Interviewer: What chemical problem does this site on the 6-phosphogluconolactonase from Desulfarculaceae pose?

Designer: It mixes oily and charged surfaces. A tryptophan and a leucine lie among arginines, aspartates and glutamates, so a binder must cover hydrophobic groups without stranding the charges beside them. Every structure and outcome we discuss is a computer prediction, not a measurement.

Interviewer: The target sequence is MRVEVFADREALAQAAAAFIKGAAGRAVNERGVFSLALAGGSTPLETYRLLGHDPAFPWAETQLFWGDERCVPPDHPDSNRGAALGALGPPESLPPDNVHPIRGQLSAQEAAQDYAWRLKGFFAEQGRPAFDLVLLGLGPDGHVASLFPGGPGLSETNAWVIPVAAPSHVRPQVPRVSLSLWALNQARQVLLLVSGAAKAPAAARLRGGEAPDLPAARLRPQEELVLYLDRDAAGD

The starting binder, a 79-residue minibinder, is SEKEQFRAFLERNPSIVLEDFFVFRGWRARRGRAGDTPEEAILADLLEYLQRVYGAELVDEELARHFYEIALAERARRQ

The predicted pose of the binder on its target:
């Protein structure tokens, strides 16, 4: 796992945007398409704003997905797709048909099935069924996406998408839909984006290498796992 | 079959699934051929959209037409 620490949230967002743009350029050059799974939470929002205002970003060749979603309507403040698309704009050059949301307004079971069909349809067109890049945050319990310690989605080998009940300590207390750990590990690259002092204990455990109970510690993408921190998340 | 499960899913959720298409694209043809009615042009766009999103193995012209009819009935109910 490659680890980089940035001075503050703004430097973190700029570095994340540059990383994503680099990954996009390579994917488009090699395969003509860039598949990106987005994270929720506040940490990536400035990164999304930077990318959405970048006229050189290859939006026309970009396919947007999500790693997880809360089972709420898209206009709900807890919607990952609502927050991400709001921050992106989205850019006019992003074709609407390239946006593949998890339908949080459905039941968790039906939303998971719908998303699995979308992924199957998209990846049937690809020679190798893999996201080019997955963005993830890090929960204080070490969760990624909606894959919680001891929860579902950590052991499946053929299920891309799973419904998840929120553990009692997690807010909001609504059902979720998540990519499985197996699905995350099919990605070429994973970028963990972690900001703020509240995340420092979980980030320290992950960096220390002796945290097998953390879902984040089980990430094994095909090409590279990268952790971007600001100084507050690094405990500096 | 998976195709039958997919059809049943769409029948249970017509307004939610179809609203992403019709709200996002509007009720307009993106491209029509000479001689197409407006409805034929919209159906062609819907077929292309559903096949792009879910794949041609799940979506054929019959299913897209079925969906188009459901969407028209749902729109009429809301007016």
């Amino acid at each position: 796992m490659r680890v980089e620490v940035f001075a503050d949230r703004e430097a973190l967002a700029q570095a994340a945007a540059a990383f994503i743009k680099g990954a996009a350029g390579r994917a488009v050059n090699e395969r003509g398409v860039f598949s990106l799974a987005l994270a929720g939470g506040s940490t990536p929002l400035e990164t999304y704003r930077l990318l959405g205002h970048d006229p050189a970003f290859p939006w026309a060749e970009t396919q947007l997905f999500w790693g997880d979603e809360r089972c709420v309507p898209p206009d709900h403040p807890d919607s990952n797709r609502g927050a991400a698309l709001g921050a992106l704009g989205p850019p006019e050059s992003l074709p609407p048909d390239n946006v593949h949301p998890i339908r949080g307004q459905l039941s968790a079971q039906e939303a998971a099935q719908d998303y699995a069909w979308r992924l199957k349809g998209f990846f049937a067109e690809q020679g190798r069924p893999a996201f080019d890049l997955v963005l993830l945050g890090l929960g204080p319990d070490g969760h990624v996406a909606s894959l919680f310690p001891g929860g579902p989605g950590l052991s499946e080998t053929n299920a891309w998408v799973i419904p998840v009940a929120a553990p009692s300590h997690v807010r909001p207390q609504v059902p979720r839909v998540s990519l499985s750990l197996w699905a995350l590990n099919q990605a070429r690259q994973v970028l963990l984006l972690v900001s703020g002092a509240a995340k420092a204990p979980a980030a320290a455990r992950l960096r220390g290498g002796e945290a097998p109970d953390l879902p984040a510690a089980r990430l094994r993408p095909q090409e590279e796992l990268v952790l971007y921190l600001d100084r507050d998340a690094a405990g500096d | 079959s998976e195709k039958e499960q997919f059809r049943a899913f769409l029948e249970r959720n017509p307004s939610i699934v179809l609203e992403d298409f019709f709200v996002f694209r509007g009720w307009r043809a993106r491209r029509g051929r000479a001689g197409d009615t407006p409805e034929e042009a919209i159906l062609a766009d819907l077929l292309e959209y559903l096949q792009r999103v879910y794949g041609a193995e799940l979506v054929d012209e019959e299913l897209a037409r079925h969906f188009y009819e459901i969407a028209l009935a749902e729109r009429a109910r809301r007016q």

How do they meet?

Designer: The binder's first helix lays E2, Q5, F6 and F9 against the target's W117. On its second helix, I16 rests on the target's Q105 and L106, and D20 pairs with R81 and R103. From the third, Y54 reaches the target's R103, D114, W117 and R118.

Interviewer: Say we engineer F24R into the binder. Gain, loss, or no real change in binding?

Designer: No real change is predicted. F24, on the second helix, leans on the target's P96. Arginine keeps that contact, adding a hydrogen bond to the P96 backbone and a salt bridge to D97. Exposed polar pairs compete with water, which may explain why they bring nothing extra. The starting design remains the running best.

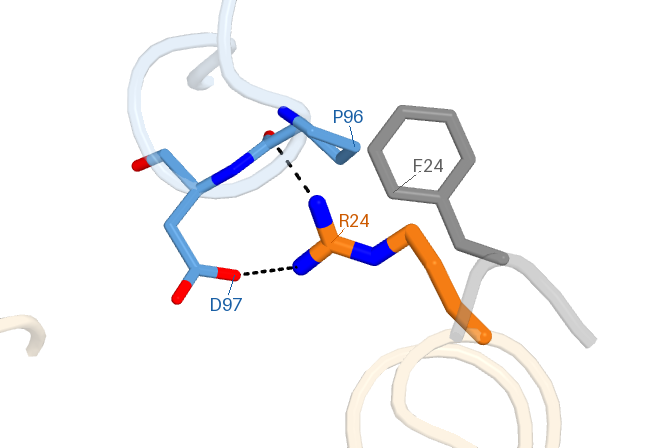
F24R beside the target's P96 and D97, with the old side chain gray, the new one orange and target residues blue. Throughout, dashed lines are the polar contacts of just the one model drawn; only those that persist from model to model count as bonds in the text.

Interviewer: Would you expect F6W, V53D and Y54E together to destabilise the complex?

Designer: Yes, it is likely destabilised severely, and no reliable binding arrangement emerges. Originally the binder's F6 touches the target's W117, V53 touches R118, and Y54 contacts both while hydrogen bonding to R103 and D114. The variant enlarges one ring and puts acids in place of two packing residues, one near the acidic D114. Any of these could be responsible.

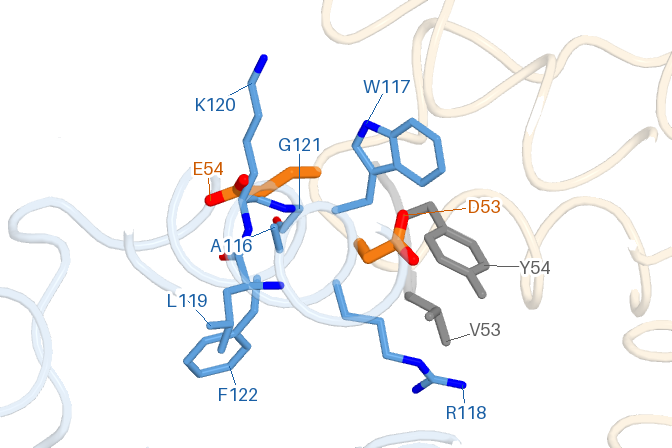
Y54E and V53D laid onto the earlier design's pose, near the target's W117, R118 and their neighbours.

Interviewer: Any binding benefit from Q5M, N13P and Y49T?

Designer: None. The set is a large predicted liability, with no dependable placement on the target. Before, the binder's Q5 lies against the target's W117, N13 against L106 and Y49 against D97. Proline might distort the loop after the first helix, and threonine lacks tyrosine's reach, but their effects can't be separated here.

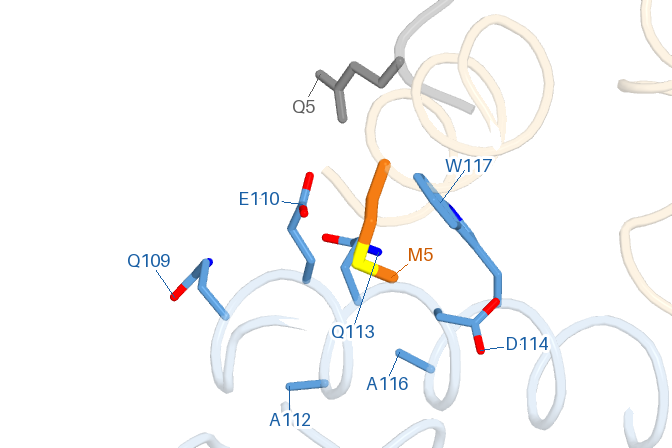
Q5M laid onto the earlier design's pose, with target residues including E110, D114 and W117.

Interviewer: Say what F9N, D20E and F24Y do to the interaction with the target.

Designer: They are predicted to loosen it drastically, leaving the binder's position uncertain. Its F9 normally spans the target's L106, E110, D114 and W117, while D20 pairs with R81 and R103, and F24 meets P96. The latter two changes are chemically conservative, so losing the F9 ring is the natural suspect, though this variant alone can't establish that.

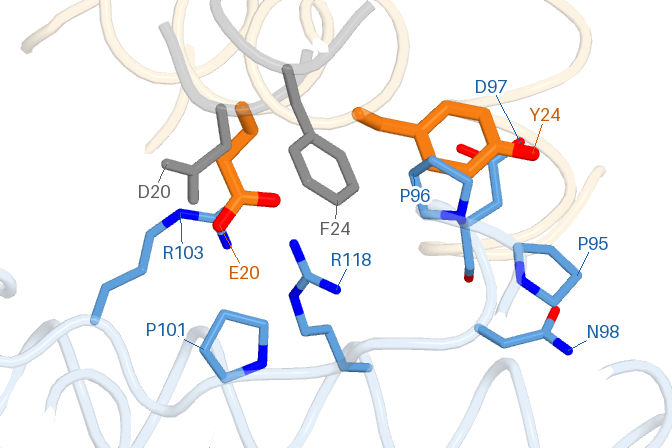
D20E and F24Y laid onto the earlier design's pose, with target residues including P96, D97, R103 and R118.

Interviewer: Suppose we make only F9N. Gain, loss, or no real change?

Designer: A large predicted loss, again without a trustworthy pose. This change is enough by itself, which leaves D20E and F24Y unjudged. A small polar amide presumably can't replace a ring that covers the hydrophobic stretch between the target's L106 and W117.

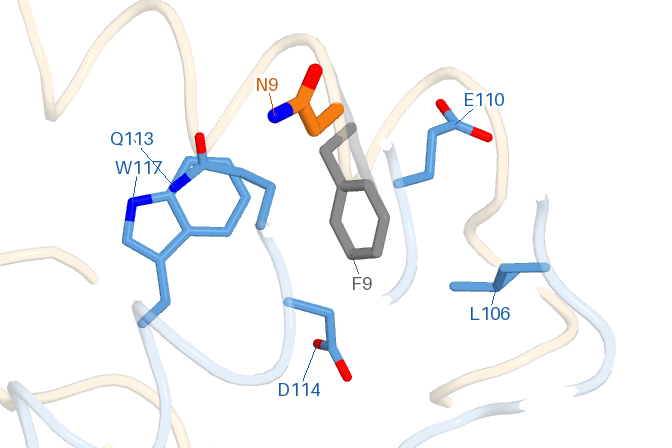
F9N laid onto the earlier design's pose, among the target's L106, E110, Q113, D114 and W117.

Interviewer: Would you expect F6Y to destabilise the complex?

Designer: Yes, the prediction is strong destabilisation. Tyrosine keeps the contact with the target's W117 and adds a hydrogen bond to D114. But the binder's Y54 loses its own bond to D114, E2 loses its bond to W117, and R12 loses its salt bridge to E110. The added hydroxyl seems to compete for a partner already in use, unsettling the surrounding network.

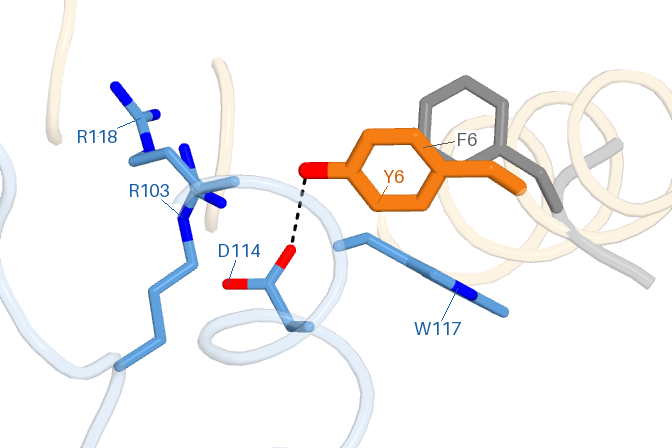
F6Y with the target's R103, D114, W117 and R118.

Interviewer: Any binding benefit from Y54M?

Designer: None, it's a major predicted liability. Tyrosine hydrogen bonds to the target's R103 and D114 while resting against W117 and R118. Methionine only grazes W117 and G121. The binder also moves, and its R25 loses a salt bridge to the target's D97. Hydrophobicity alone appears insufficient where a ring and hydroxyl serve both sides of the site's chemistry.

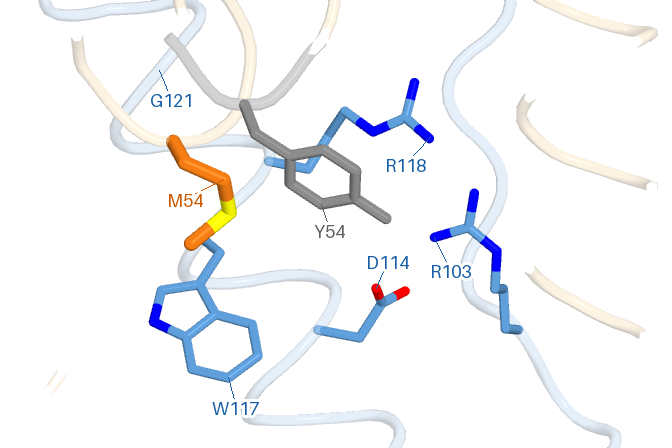
Y54M with the target's R103, D114, W117, R118 and G121.

Interviewer: Say what F6H does to the interaction.

Designer: It loosens it greatly in the prediction, and no convincing complex forms. Histidine is aromatic, but smaller and more polar than phenylalanine. Taken with F6Y, that suggests the spot beside the target's W117 prefers a ring without polar atoms. The starting design is still the running best.

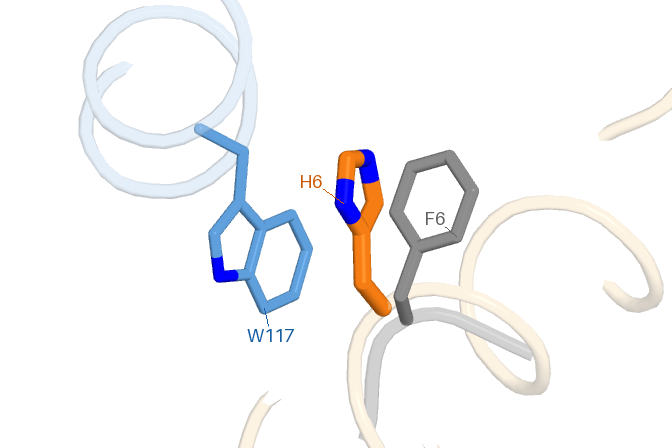
F6H beside the target's W117.

Interviewer: Say we introduce A64V. Gain, loss, or no real change?

Designer: A predicted gain, and it becomes the running best. Position 64 is on the binder's fourth helix, and neither side chain makes lasting contact with the target. The binder's F9 even loses its contact with the target's E110, so the interface doesn't explain the result. Valine might fill out the binder's own packing, but that is conjecture.

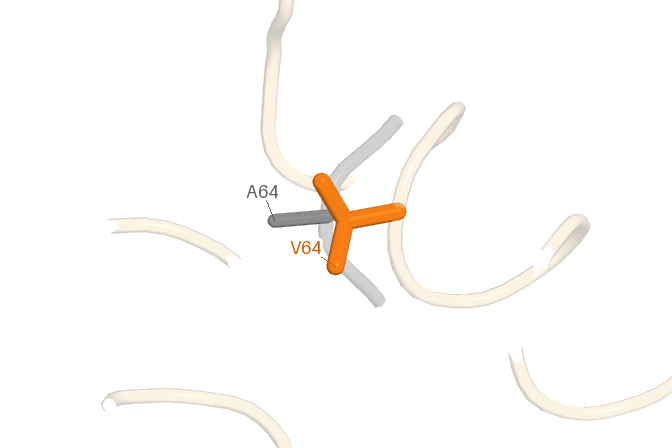
A64V, with no target residue close enough to be drawn.

Interviewer: Would you expect Y49F, E61P and E69R to destabilise that complex?

Designer: No, it is likely stabilised, and all three carry forward. In the A64V design, Y49 on the third helix only brushes the target's D97, R103 and R118, whereas phenylalanine settles against D97. The binder's I16 gains contact with R103, V23 meets P96, and F24 moves from P96 and P101 to D97, while N13 leaves L106. Positions 61 and 69, on the fourth helix, stay clear of the target. For now, the credit belongs to the set.

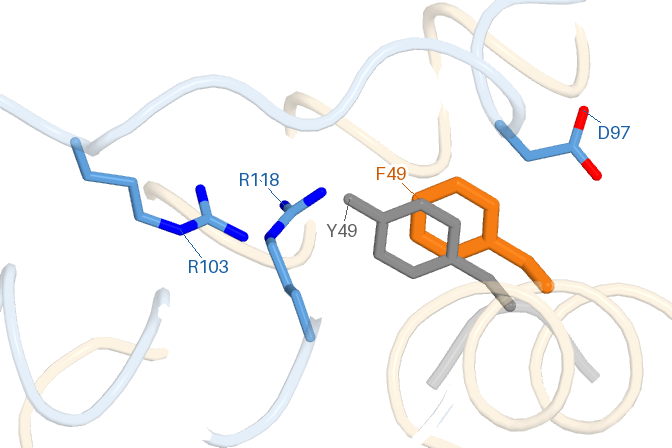
Y49F with the target's D97, R103 and R118.

Interviewer: Any binding benefit from E2V, I16M and R31I?

Designer: None, they're a predicted liability. The binder's E2 has a hydrogen bond to the target's W117 and a salt bridge to K120. Valine can make neither and hardly reaches W117. Methionine at 16 keeps R103 but gives up Q105 and L106, and position 31 loses its faint touch on E92 and S93. The binder's F9 regains E110, apparently too little to compensate. No single change can be blamed.

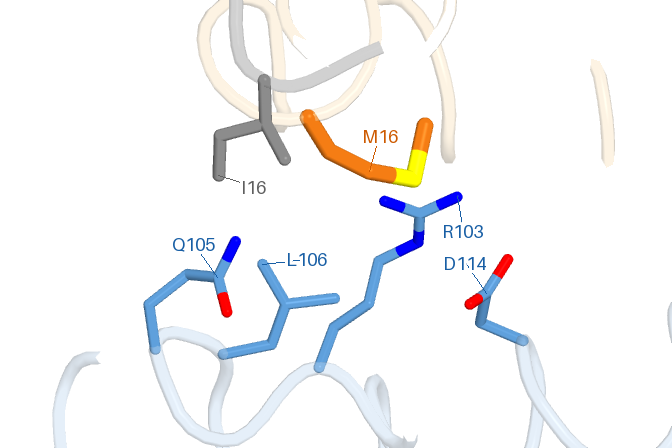
I16M with the target's R103, Q105, L106 and D114.

Interviewer: Say what I16Y, R31T and F49N do to the interaction.

Designer: They loosen it sharply, by prediction, and the binder finds no credible placement. Tyrosine may be too bulky where I16 fits against the target's R103, Q105 and L106. Asparagine removes the ring beside D97, and threonine shortens a side chain that only skims E92 and S93. The first two seem likelier causes, but that is inference.

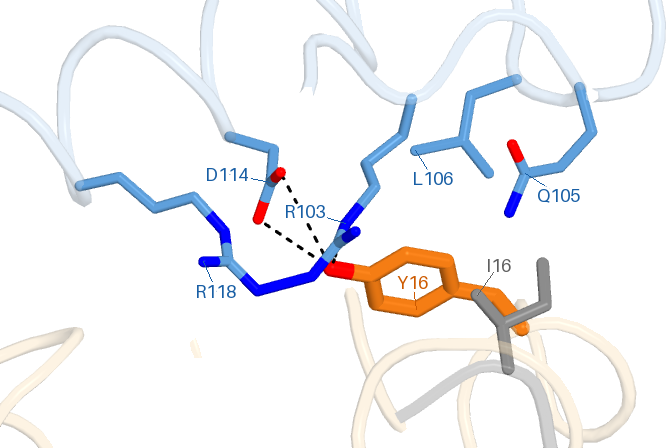
I16Y laid onto the earlier design's pose, with the target's R103, Q105, L106, D114 and R118.

Interviewer: Say we put in R31E. Gain, loss, or no real change?

Designer: A predicted loss. The binder's R31, on the second helix, only brushes the target's E92 and S93. Glutamate makes no stable contact, and the neighbouring R30 loses its salt bridge to E92. Reversing the charge plausibly makes this edge of the binder less welcoming to that acid.

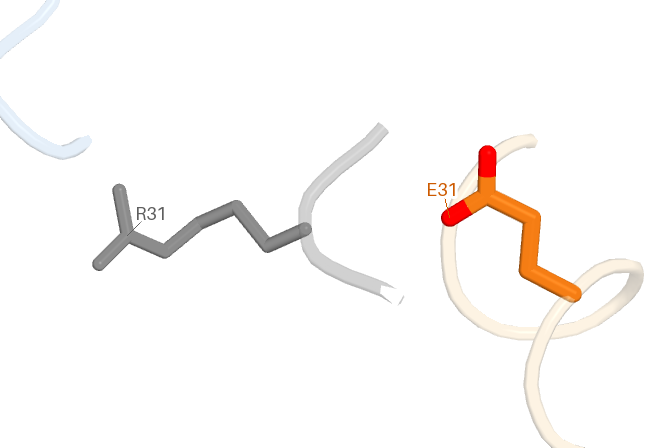
R31E, with the old binder laid onto the new pose and no target residue close enough to be drawn.

Interviewer: Would you expect F6L to destabilise the complex?

Designer: Yes, it is likely destabilised. Leucine still touches the target's W117, but the binder's Y54 loses its hydrogen bond to R103. With tyrosine and histidine also faring poorly, position 6 seems to need phenylalanine's shape as well as its nonpolar character, perhaps to support Y54.

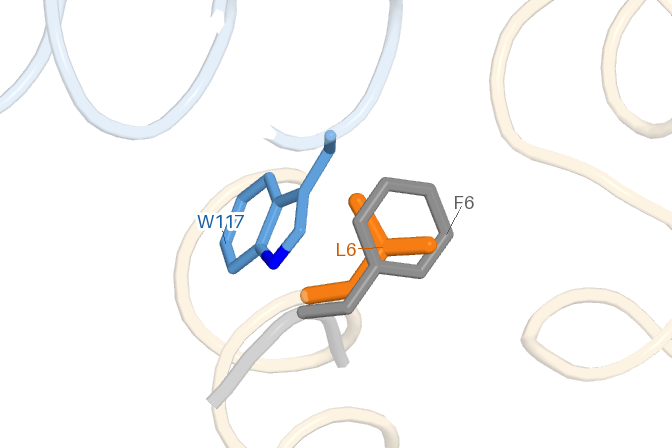
F6L beside the target's W117.

Interviewer: Any binding benefit from F49Y?

Designer: None, restoring tyrosine is a predicted liability. It only grazes the target's D97 and R103, where phenylalanine sits against D97. The earlier rearrangement also reverses: the binder's I16 leaves R103, V23 leaves P96, F24 returns to P96 and P101, and N13 returns to L106. This isolates a contribution from F49, probably because the ring seats better without a hydroxyl. It doesn't tell us whether E61P or E69R helps.

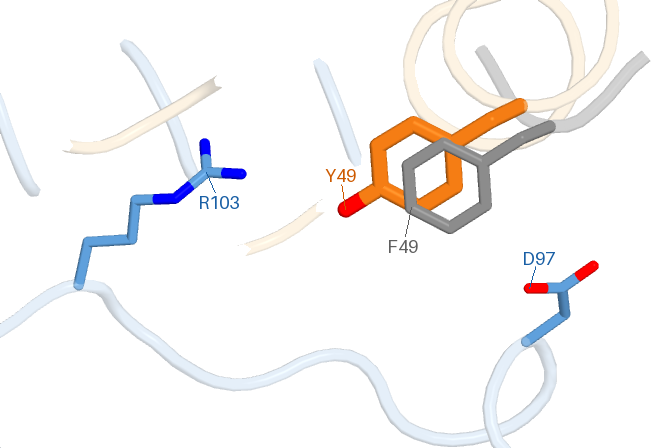
F49Y with the target's D97 and R103.

Interviewer: Say what P38S does to the interaction.

Designer: It is predicted to tighten it, giving a new running best. Position 38 lies in a binder loop and doesn't engage the target with either residue, yet the binder repositions. Its E19 gains salt bridges to the target's R81 and R103, and F9 recovers E110. Meanwhile F24 leaves D97, and W27 loses P95 and a hydrogen bond to the E92 backbone. Serine may give the backbone freedom that proline denies, allowing that adjustment.

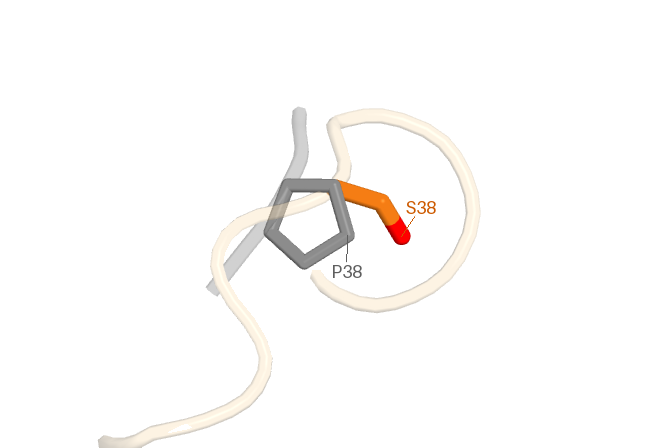
P38S, with the old binder laid onto the new pose and no target residue close enough to be drawn.

Interviewer: Say we add E19Q, R30N and V53Y. Gain, loss, or no real change?

Designer: A predicted loss. Glutamine at 19 keeps a hydrogen bond to the target's Q105 but forfeits the salt bridges to R81 and R103. Asparagine at 30 loses arginine's contact with P95 and its salt bridge to D97. Tyrosine at 53 touches R118, as valine does. Elsewhere, the binder's Q5 leaves W117 and D20 loses its pairing with R118. The missing charges are a plausible cause, though no change is isolated.

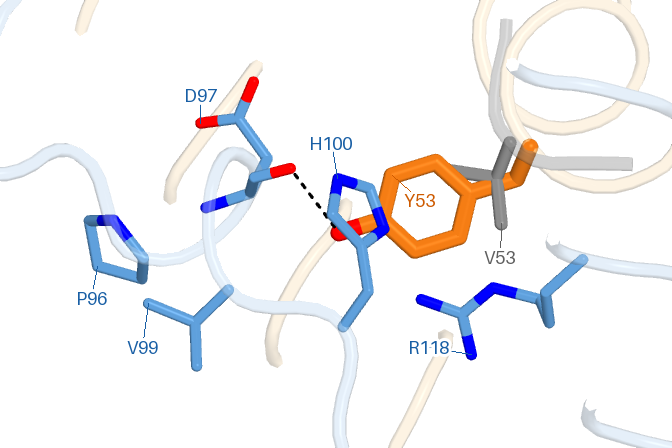
V53Y with the target's P96, D97, V99, H100 and R118.

Interviewer: Which design comes out best overall?

Designer: The one carrying P38S, Y49F, E61P, A64V and E69R. Its predicted binding is far better than the starting design's, and its interface is modelled with confidence.

Its sequence is SEKEQFRAFLERNPSIVLEDFFVFRGWRARRGRAGDTSEEAILADLLEFLQRVYGAELVDPELVRHFYRIALAERARRQ

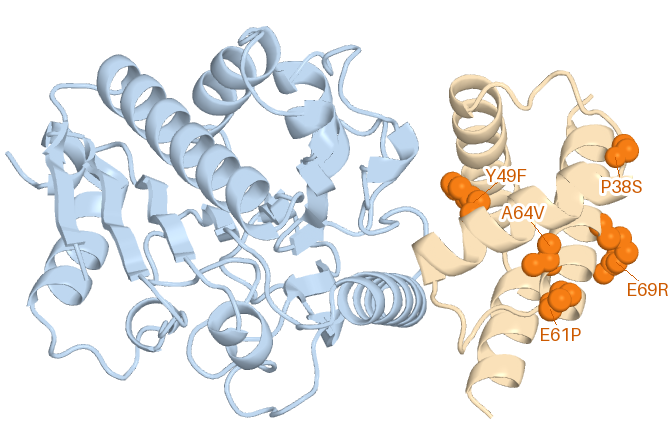
The whole final complex, with the target pale blue, the binder pale orange and side chains that differ from the start as orange spheres.

Interviewer: So what does this target want from a binder?

Designer: The predictions favor an aromatic cluster around the target's W117: phenylalanine at binder positions 6 and 9, and tyrosine at 54, whose hydroxyl reaches R103 and D114. They also favor phenylalanine over tyrosine at 49, although that residue isn't a firm target contact in the final pose.

Around this core, the favored design pairs the binder's E19 with the target's R81 and R103, D20 with R103 and R118, E2 with K120, and R30 with D97, while I16 covers Q105 and L106. Support for these is less direct, since they change only in combinations. Away from the interface, valine at 64 and serine at 38 each improve predicted binding.

The predictions argue against polar or nonaromatic replacements at 6, a small polar residue at 9, methionine at 54 and an acid at 31. They also caution against adding a hydrogen bond for its own sake, especially when its partner on the target is already engaged.